Client: The target is a 3'-phosphoesterase from a Candidatus Aenigmatarchaeota archaeon: MSLKAYAKKRDFSQTPEPAPELSAGFCAQIERTIQVPKDGRPLYMVHDHHARAHHHDLRLERDGVLSSWAIPKLIDPRQPYRRALAIQTEDHPLAYGYWEGAIPAGNYGAGESRIWDTGTVEFLDVQKNKLIFRLAGRKLQGTFVLILFRPEEKAWLFFKKKEEGPAPQGRTPTA

The starting design is a 78-residue minibinder: MKNIIKLLKEVLKKFLKKEMSYEEAIDILKSALEEDGENEDAIKEAINILKVAEENGPDSEDGEARIEYFLEELEERE

Co-folded model of the target and the binder:
Amino acid sequence: MSLKAYAKKRDFSQTPEPAPELSAGFCAQIERTIQVPKDGRPLYMVHDHHARAHHHDLRLERDGVLSSWAIPKLIDPRQPYRRALAIQTEDHPLAYGYWEGAIPAGNYGAGESRIWDTGTVEFLDVQKNKLIFRLAGRKLQGTFVLILFRPEEKAWLFFKKKEEGPAPQGRTPTA
Amino acid sequence: MKNIIKLLKEVLKKFLKKEMSYEEAIDILKSALEEDGENEDAIKEAINILKVAEENGPDSEDGEARIEYFLEELEERE
């Protein structure tokens, strides 16, 4: 599916005030029924979402909510360094990161949503237009990057950062 | 212009390989833009991506990622 077709269905890039993926009522229901673990480590997870278009939703816990990006071409763990287009959507309640099932008709994101991967995230660098973070998931592990690519479309690029040999170790202690 | 998408790909690849300077690349793309064409939006985007990459440091992983992703989009359009 092309970015334009996905964005048109989602109305991300051309509508300044897109409908939320989840209604306020549905969010409240999730928060009442799902218990968020209190272990304190920030959640990383990906929903496999069969809505109007099949896509992945990348969700990273930060400041008590899920920062969220829709990835129309799906994440391929066998090609982690390939840059995936990630369209930023509204923040979601943290409880939603532990939920899977059918989202009811009437919500913009109506359809089946299942957990594709889950684990923890550690943010290494947080800027307005760039995030560097470590994922400890079942499918995705290592250091990843989100960089803002097309601001008007809320389009970011998501990819795994390549590890170089001893270069970071070779700085201060090895000098 | 025979194939503007092919021109965009060649300019961007040479820029990534350091075989073409920012100024040279921009001059070529602006000339292509003046010739009008159905690819005006793609040419403008290429110019913007090069500008952003130059501002962020053209050797940075960020600049390379932006250009490489756009190249993949162009290859899908052919």
């Amino acid at each position: 599916m092309s970015l334009k077709a996905y964005a048109k269905k989602r109305d991300f890039s051309q509508t300044p005030e897109p409908a939320p993926e989840l209604s306020a009522g549905f969010c409240a229901q999730i928060e009442r029924t799902i218990q968020v673990p209190k272990d304190g480590r920030p959640l990383y997870m990906v929903h496999d979402h069969h809505a109007r278009a099949h896509h992945h939703d990348l969700r990273l816990e930060r400041d008590g909510v899920l920062s969220s990006w829709a990835i129309p071409k799906l994440i391929d763990p066998r090609q982690p360094y390939r840059r995936a287009l990630a369209i930023q959507t509204e923040d979601h309640p943290l409880a939603y990161g532990y939920w899977e099932g059918a989202i009811p008709a009437g919500n913009y994101g109506a359809g089946e949503s299942r957990i594709w991967d889950t684990g923890t995230v550690e943010f290494l660098d947080v800027q307005k237009n760039k995030l560097i973070f470590r994922l400890a998931g079942r499918k995705l592990q290592g250091t990843f990057v989100l960089i803002l690519f097309r601001p008007e479309e809320k389009a970011w690029l998501f990819f795994k950062k390549k590890e170089e040999g001893p270069a970071p170790q070779g700085r201060t202690p090895t000098a | 212009m025979k194939n503007i998408i092919k021109l965009l790909k060649e300019v961007l690849k040479k820029f990534l390989k350091k075989e073409m300077s920012y100024e040279e690349a921009i001059d070529i793309l602006k000339s292509a833009l003046e010739e009008d064409g159905e690819n005006e939006d793609a040419i403008k985007e290429a110019i913007n991506i090069l500008k952003v990459a130059e501002e962020n440091g053209p050797d940075s992983e960020d600049g390379e990622a932006r250009i490489e992703y756009f190249l993949e989009e162009l290859e899908e359009r052919e």

Where do they meet?

Consultant: Mainly along the binder's fourth helix, with help from its third. They cover a hydrophobic patch on the target's strands, including Leu85, Ile147, Phe149, Leu157 and Phe159, while acidic binder residues pair with the lysines and arginines around it. Every structure and binding effect described here is computed rather than measured.

Client: What does the mutant E61D/A65M do?

Consultant: Predicted affinity is lower. In the fourth helix, Glu61 forms a salt bridge with target Lys161, and Ala65 lies against target Arg83 and Phe159. The mutant has no reliable pose, so the shorter acid, the bulkier methionine or both could be responsible. The starting design remains the current lead.

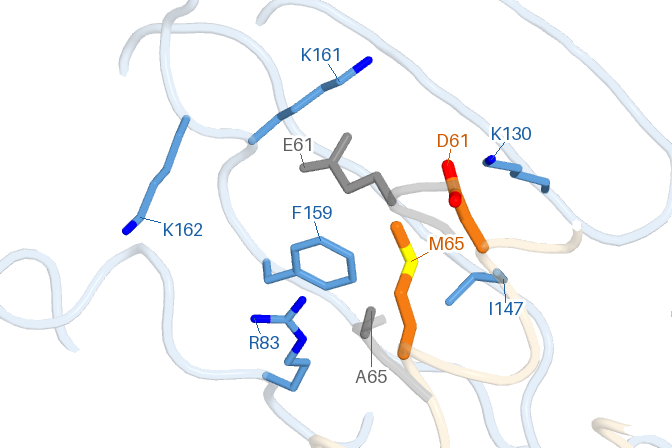
E61D/A65M near target Arg83, Phe159 and Lys161, with old side chains gray, new ones orange and target residues blue. Here and below, any dashes link polar atoms that lie close in one sampled model; the text goes by what most predictions agree on, which may be fewer bonds.

Client: And D41F, in the third helix?

Consultant: Predicted affinity rises. Asp41 has no lasting contact, whereas phenylalanine reaches target Leu3, probably a better partner for a nonpolar ring than for a charge. The pose shifts, and binder Glu45 gains a salt bridge to target Arg10. This becomes the current lead.

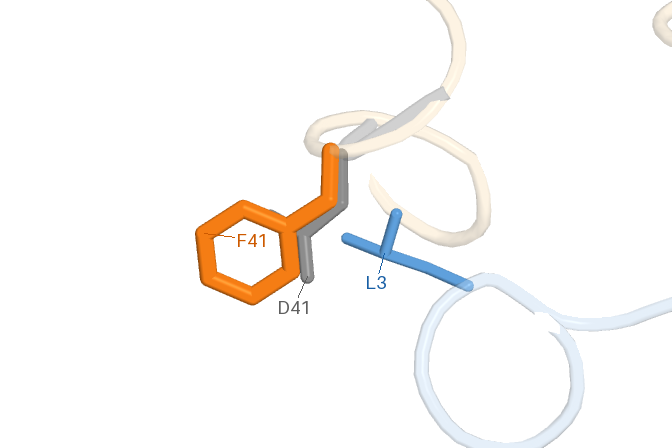
D41F beside target Leu3, with the old binder overlaid on the new pose.

Client: How about N56E, in the same helix?

Consultant: It is computed to be favorable and is kept. Neither side chain touches the target consistently. Elsewhere, binder Glu61 trades target Phe159 for Lys162, Glu72 pairs with target Arg83, and Asp62 loses some contact with target Lys130. Extra negative charge may suit this basic surface, but the contacts give no clear explanation.

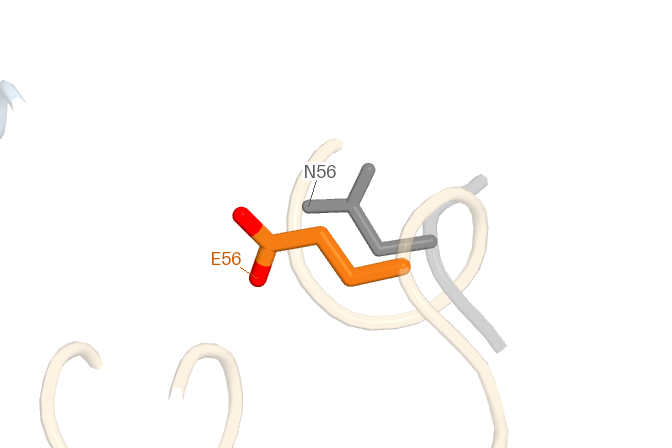
N56E, with no target residue close enough to be drawn.

Client: What happens with R66V/E68A?

Consultant: Predicted affinity falls sharply, so both are dropped. Arg66 lies across target Ile147 and Phe149 and hydrogen-bonds to the Leu148 backbone. Valine touches target Ile147 and Leu157 but cannot make that bond. Position 68 only grazes target Arg83 either way. The pose shifts, and binder Glu61 loses target Lys161 and Lys162. Losing the arginine is the likelier cause, though this pair cannot establish that.

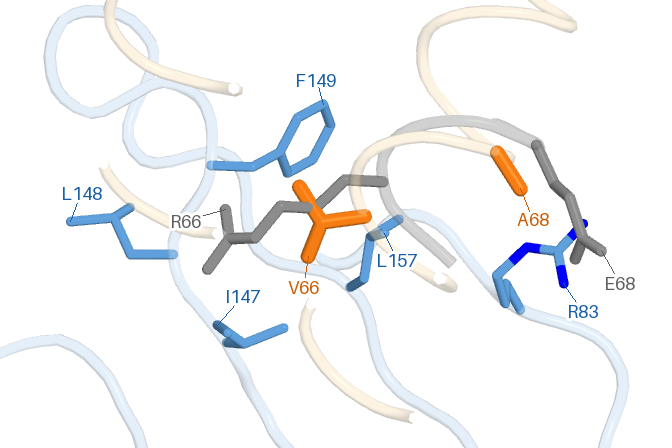
R66V/E68A with target Arg83, Ile147, Leu148, Phe149 and Leu157.

Client: And R77L, in the binder's tail?

Consultant: Predicted affinity is higher, and the replacement stays. Arg77 has no persistent partner, while leucine nestles against target Met1, Leu3 and Tyr6. Binder Ile5 and Asn39 also reach target Leu3, and Phe41 reaches target Ala7, although Glu72 loses its bridge to target Arg83. The target's N-terminus seems to offer a second hydrophobic patch.

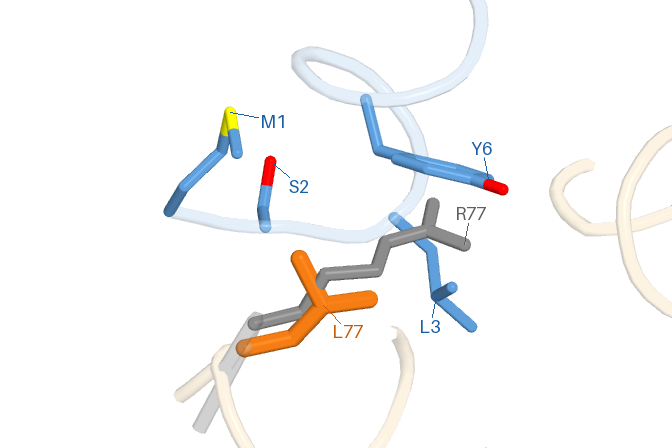
R77L near target Met1, Leu3 and Tyr6, with the old binder overlaid on the new pose.

Client: What about Y69F?

Consultant: Predicted affinity rises, giving a new current lead. Both rings sit among target Arg83, Leu85, Phe149 and Leu157, so the gain may come from removing a hydroxyl from mostly nonpolar surroundings. Binder Glu68 and Glu72 also gain contacts with target Arg83, while Ala42 slips from target Leu3.

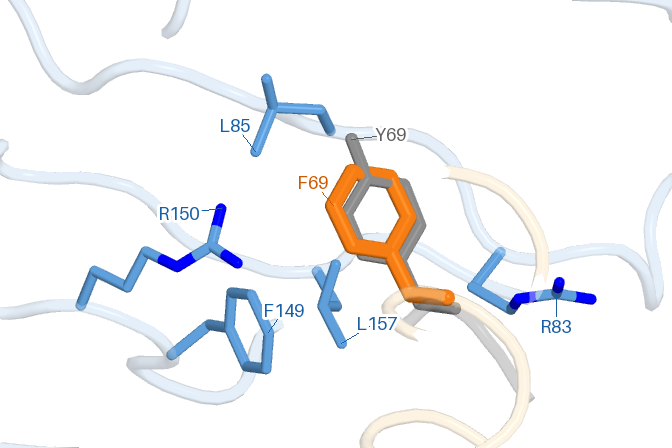
Y69F among target Arg83, Leu85, Phe149 and Leu157.

Client: How does R66E fare?

Consultant: It is computed to be strongly unfavorable and is discarded. No dependable pose emerges. Glutamate cannot donate arginine's hydrogen bond to the target Leu148 backbone, and it offers less chain to cover target Ile147 and Phe149. Valine shares those limitations, which suggests that length and a hydrogen-bond donor matter here.

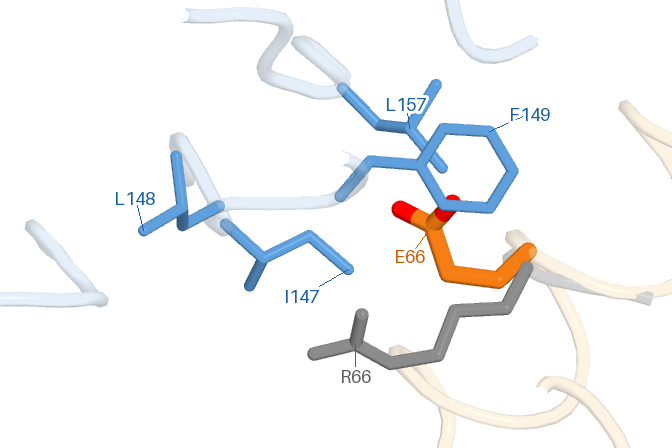
R66E near target Ile147, Leu148 and Phe149, with the mutant overlaid on the earlier pose.

Client: And F70M, in the fourth helix?

Consultant: Predicted affinity is much lower, so Phe70 stays. Both side chains touch target Tyr6, and the mutant even adds contacts, from binder Ala42 to target Leu3 and Tyr6 and from Glu76 to target Lys9. The contacts do not explain the loss. Perhaps the rigid ring supports the binder's own helices better.

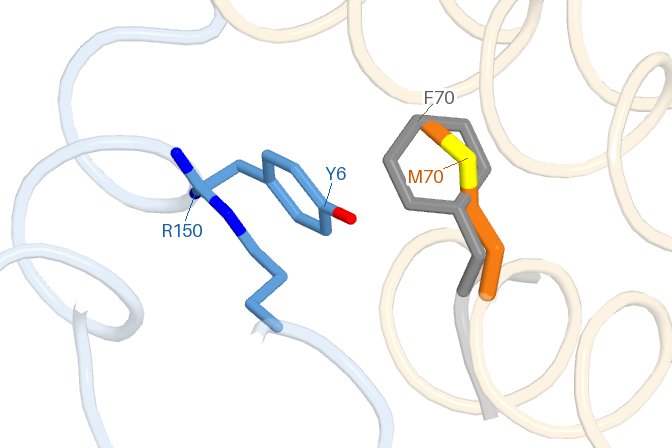
F70M with target Tyr6 and Arg150.

Client: What does A65W do?

Consultant: Predicted affinity drops steeply, and the current lead stands. Alanine fits against target Arg83 and Phe159, but with tryptophan the model finds no convincing arrangement. The earlier mutant containing Met65 behaved similarly, so there is probably room for only a small side chain.

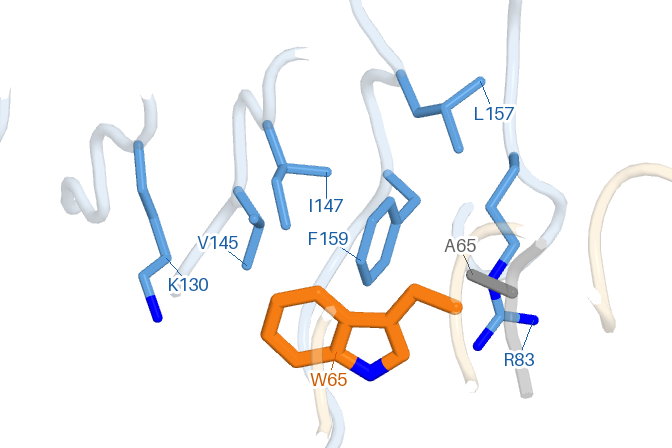
A65W near target Arg83, Ile147, Leu157 and Phe159.

Client: What about E61V/E68D?

Consultant: The pair is computed to be very unfavorable and is set aside. Glu61 bridges to target Lys161 and hydrogen-bonds to the Lys162 backbone, whereas valine merely brushes target Phe159. Asp68 keeps the salt bridge to target Arg83 but loses Glu68's packing and backbone hydrogen bond there. Binder Glu72 loses its bridge to that arginine too. Either replacement could account for the fall.

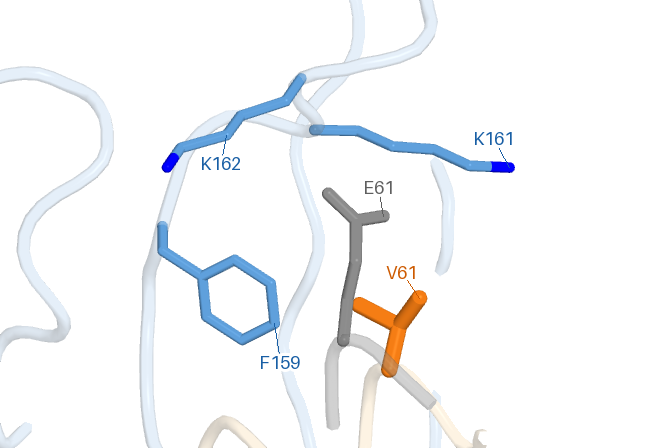
E61V near target Phe159, Lys161 and Lys162.

Client: And D62Y?

Consultant: Predicted affinity falls, so Asp62 is retained. Aspartate pairs with target Lys130 and touches Ile147. Tyrosine spreads over both, plus target Val145 and Phe159, but gives up the salt bridge. Binder Glu61, Glu68 and Glu72 also lose interactions. The wider contact apparently does not repay these losses.

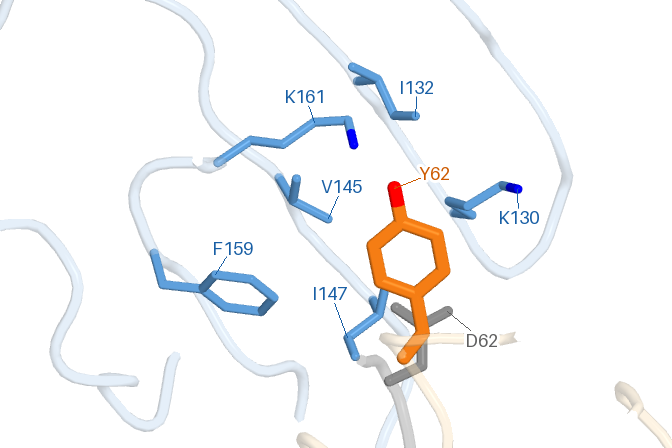
D62Y among target Lys130, Val145, Ile147 and Phe159.

Client: How about F41V?

Consultant: Predicted affinity is essentially unchanged, and the current lead keeps phenylalanine. By now Phe41 rests against target Tyr6, Ala7 and Arg10, and valine retains the last two. A smaller nonpolar side chain seems sufficient here.

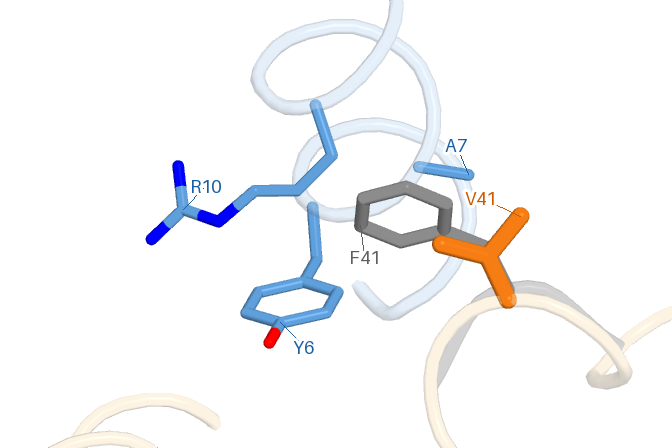
F41V beside target Tyr6, Ala7 and Arg10.

Client: And E45R, in the third helix?

Consultant: Predicted affinity is far lower, and Glu45 stays. The glutamate bridges target Arg10 and Arg150 and hydrogen-bonds to target Tyr6. The mutant has no trustworthy pose, plausibly because a positive charge between two arginines turns attraction into repulsion.

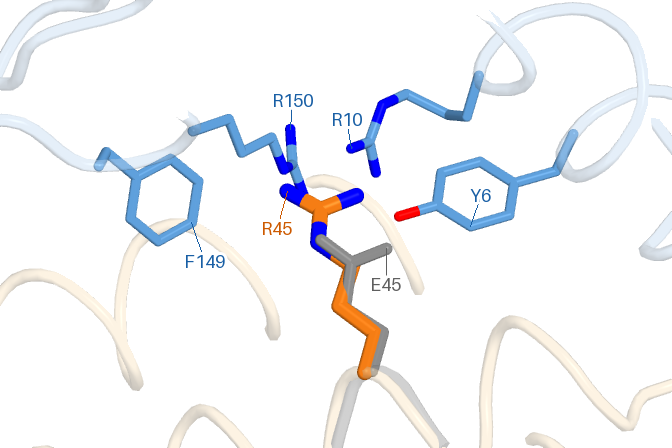
E45R near target Tyr6, Arg10 and Arg150, with the mutant overlaid on the earlier pose.

Client: What does K17N/A42I do?

Consultant: Predicted affinity rises, and both are carried forward. Position 17, in the first helix, makes no regular target contact as either residue. Ala42 only skims target Leu3, while the larger isoleucine presses against target Leu3 and Tyr6. Better filling of that patch is the likely reason, but neither replacement is tested alone.

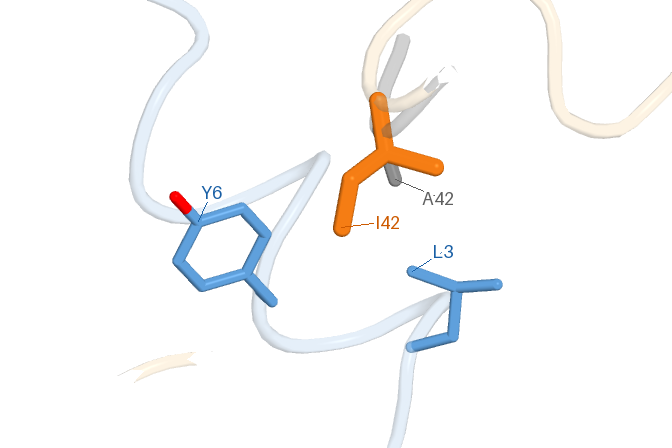
A42I beside target Leu3 and Tyr6.

Client: And E78L, at the binder's C-terminus?

Consultant: Predicted affinity stays about level, so the replacement is not adopted. Glu78 touches target Met1 and shares a backbone hydrogen bond with it, while leucine holds no stable contact. That terminal interaction appears to contribute little.

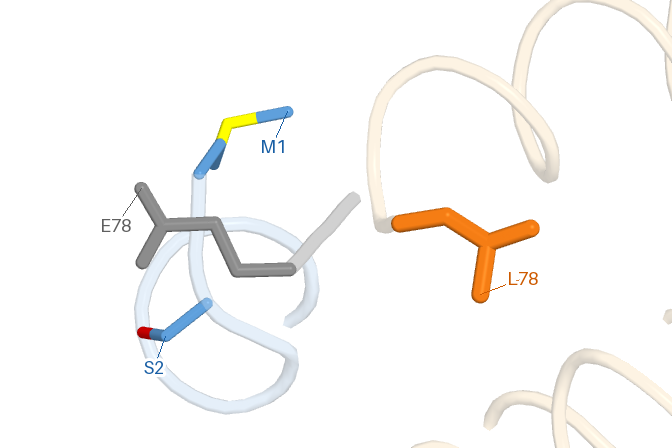
E78L near target Met1 and Ser2.

Client: Which design is best overall?

Consultant: The one carrying K17N/D41F/A42I/N56E/Y69F/R77L, with a confidently modelled interface and far higher predicted affinity than the start: MKNIIKLLKEVLKKFLNKEMSYEEAIDILKSALEEDGENEFIIKEAINILKVAEEEGPDSEDGEARIEFFLEELEELE

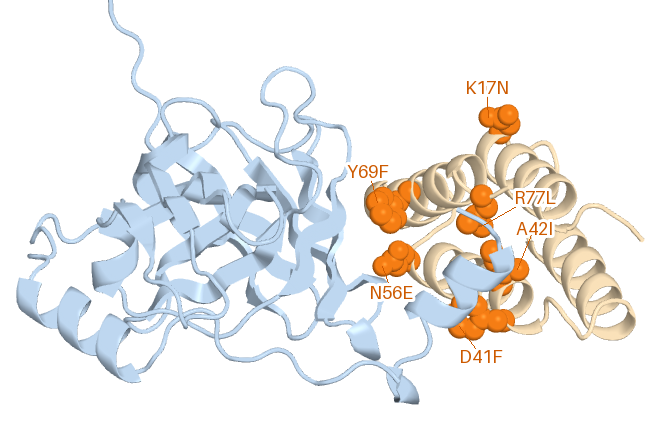
The final complex, with the target pale blue, the binder pale orange and the changed side chains as orange spheres.

Client: So what does this target want from a binder?

Consultant: The predictions favor two hydrophobic contact areas bordered by acids. Over the target's strands, they favor phenylalanine at binder position 69, a small residue at 65, and arginine at 66 to reach the target Leu148 backbone. Against the target's N-terminus and adjoining helix, they favor nonpolar side chains: phenylalanine or valine at 41, leucine at 77 and probably isoleucine at 42. Phenylalanine is also preferred to methionine at 70.

Around these, binder Glu45 should face target Arg10 and Arg150, and Asp62 should face target Lys130. Glutamates at 61 and 68 look worth keeping for target Lys161 and Arg83, although they are only changed in pairs of replacements. Binder Glu72, Glu73 and Glu76 add further salt bridges, whose value is untested. The predictions argue against bulk at 65, charge reversal at 45 or 66, and trading the salt bridge at 62 for a larger aromatic contact.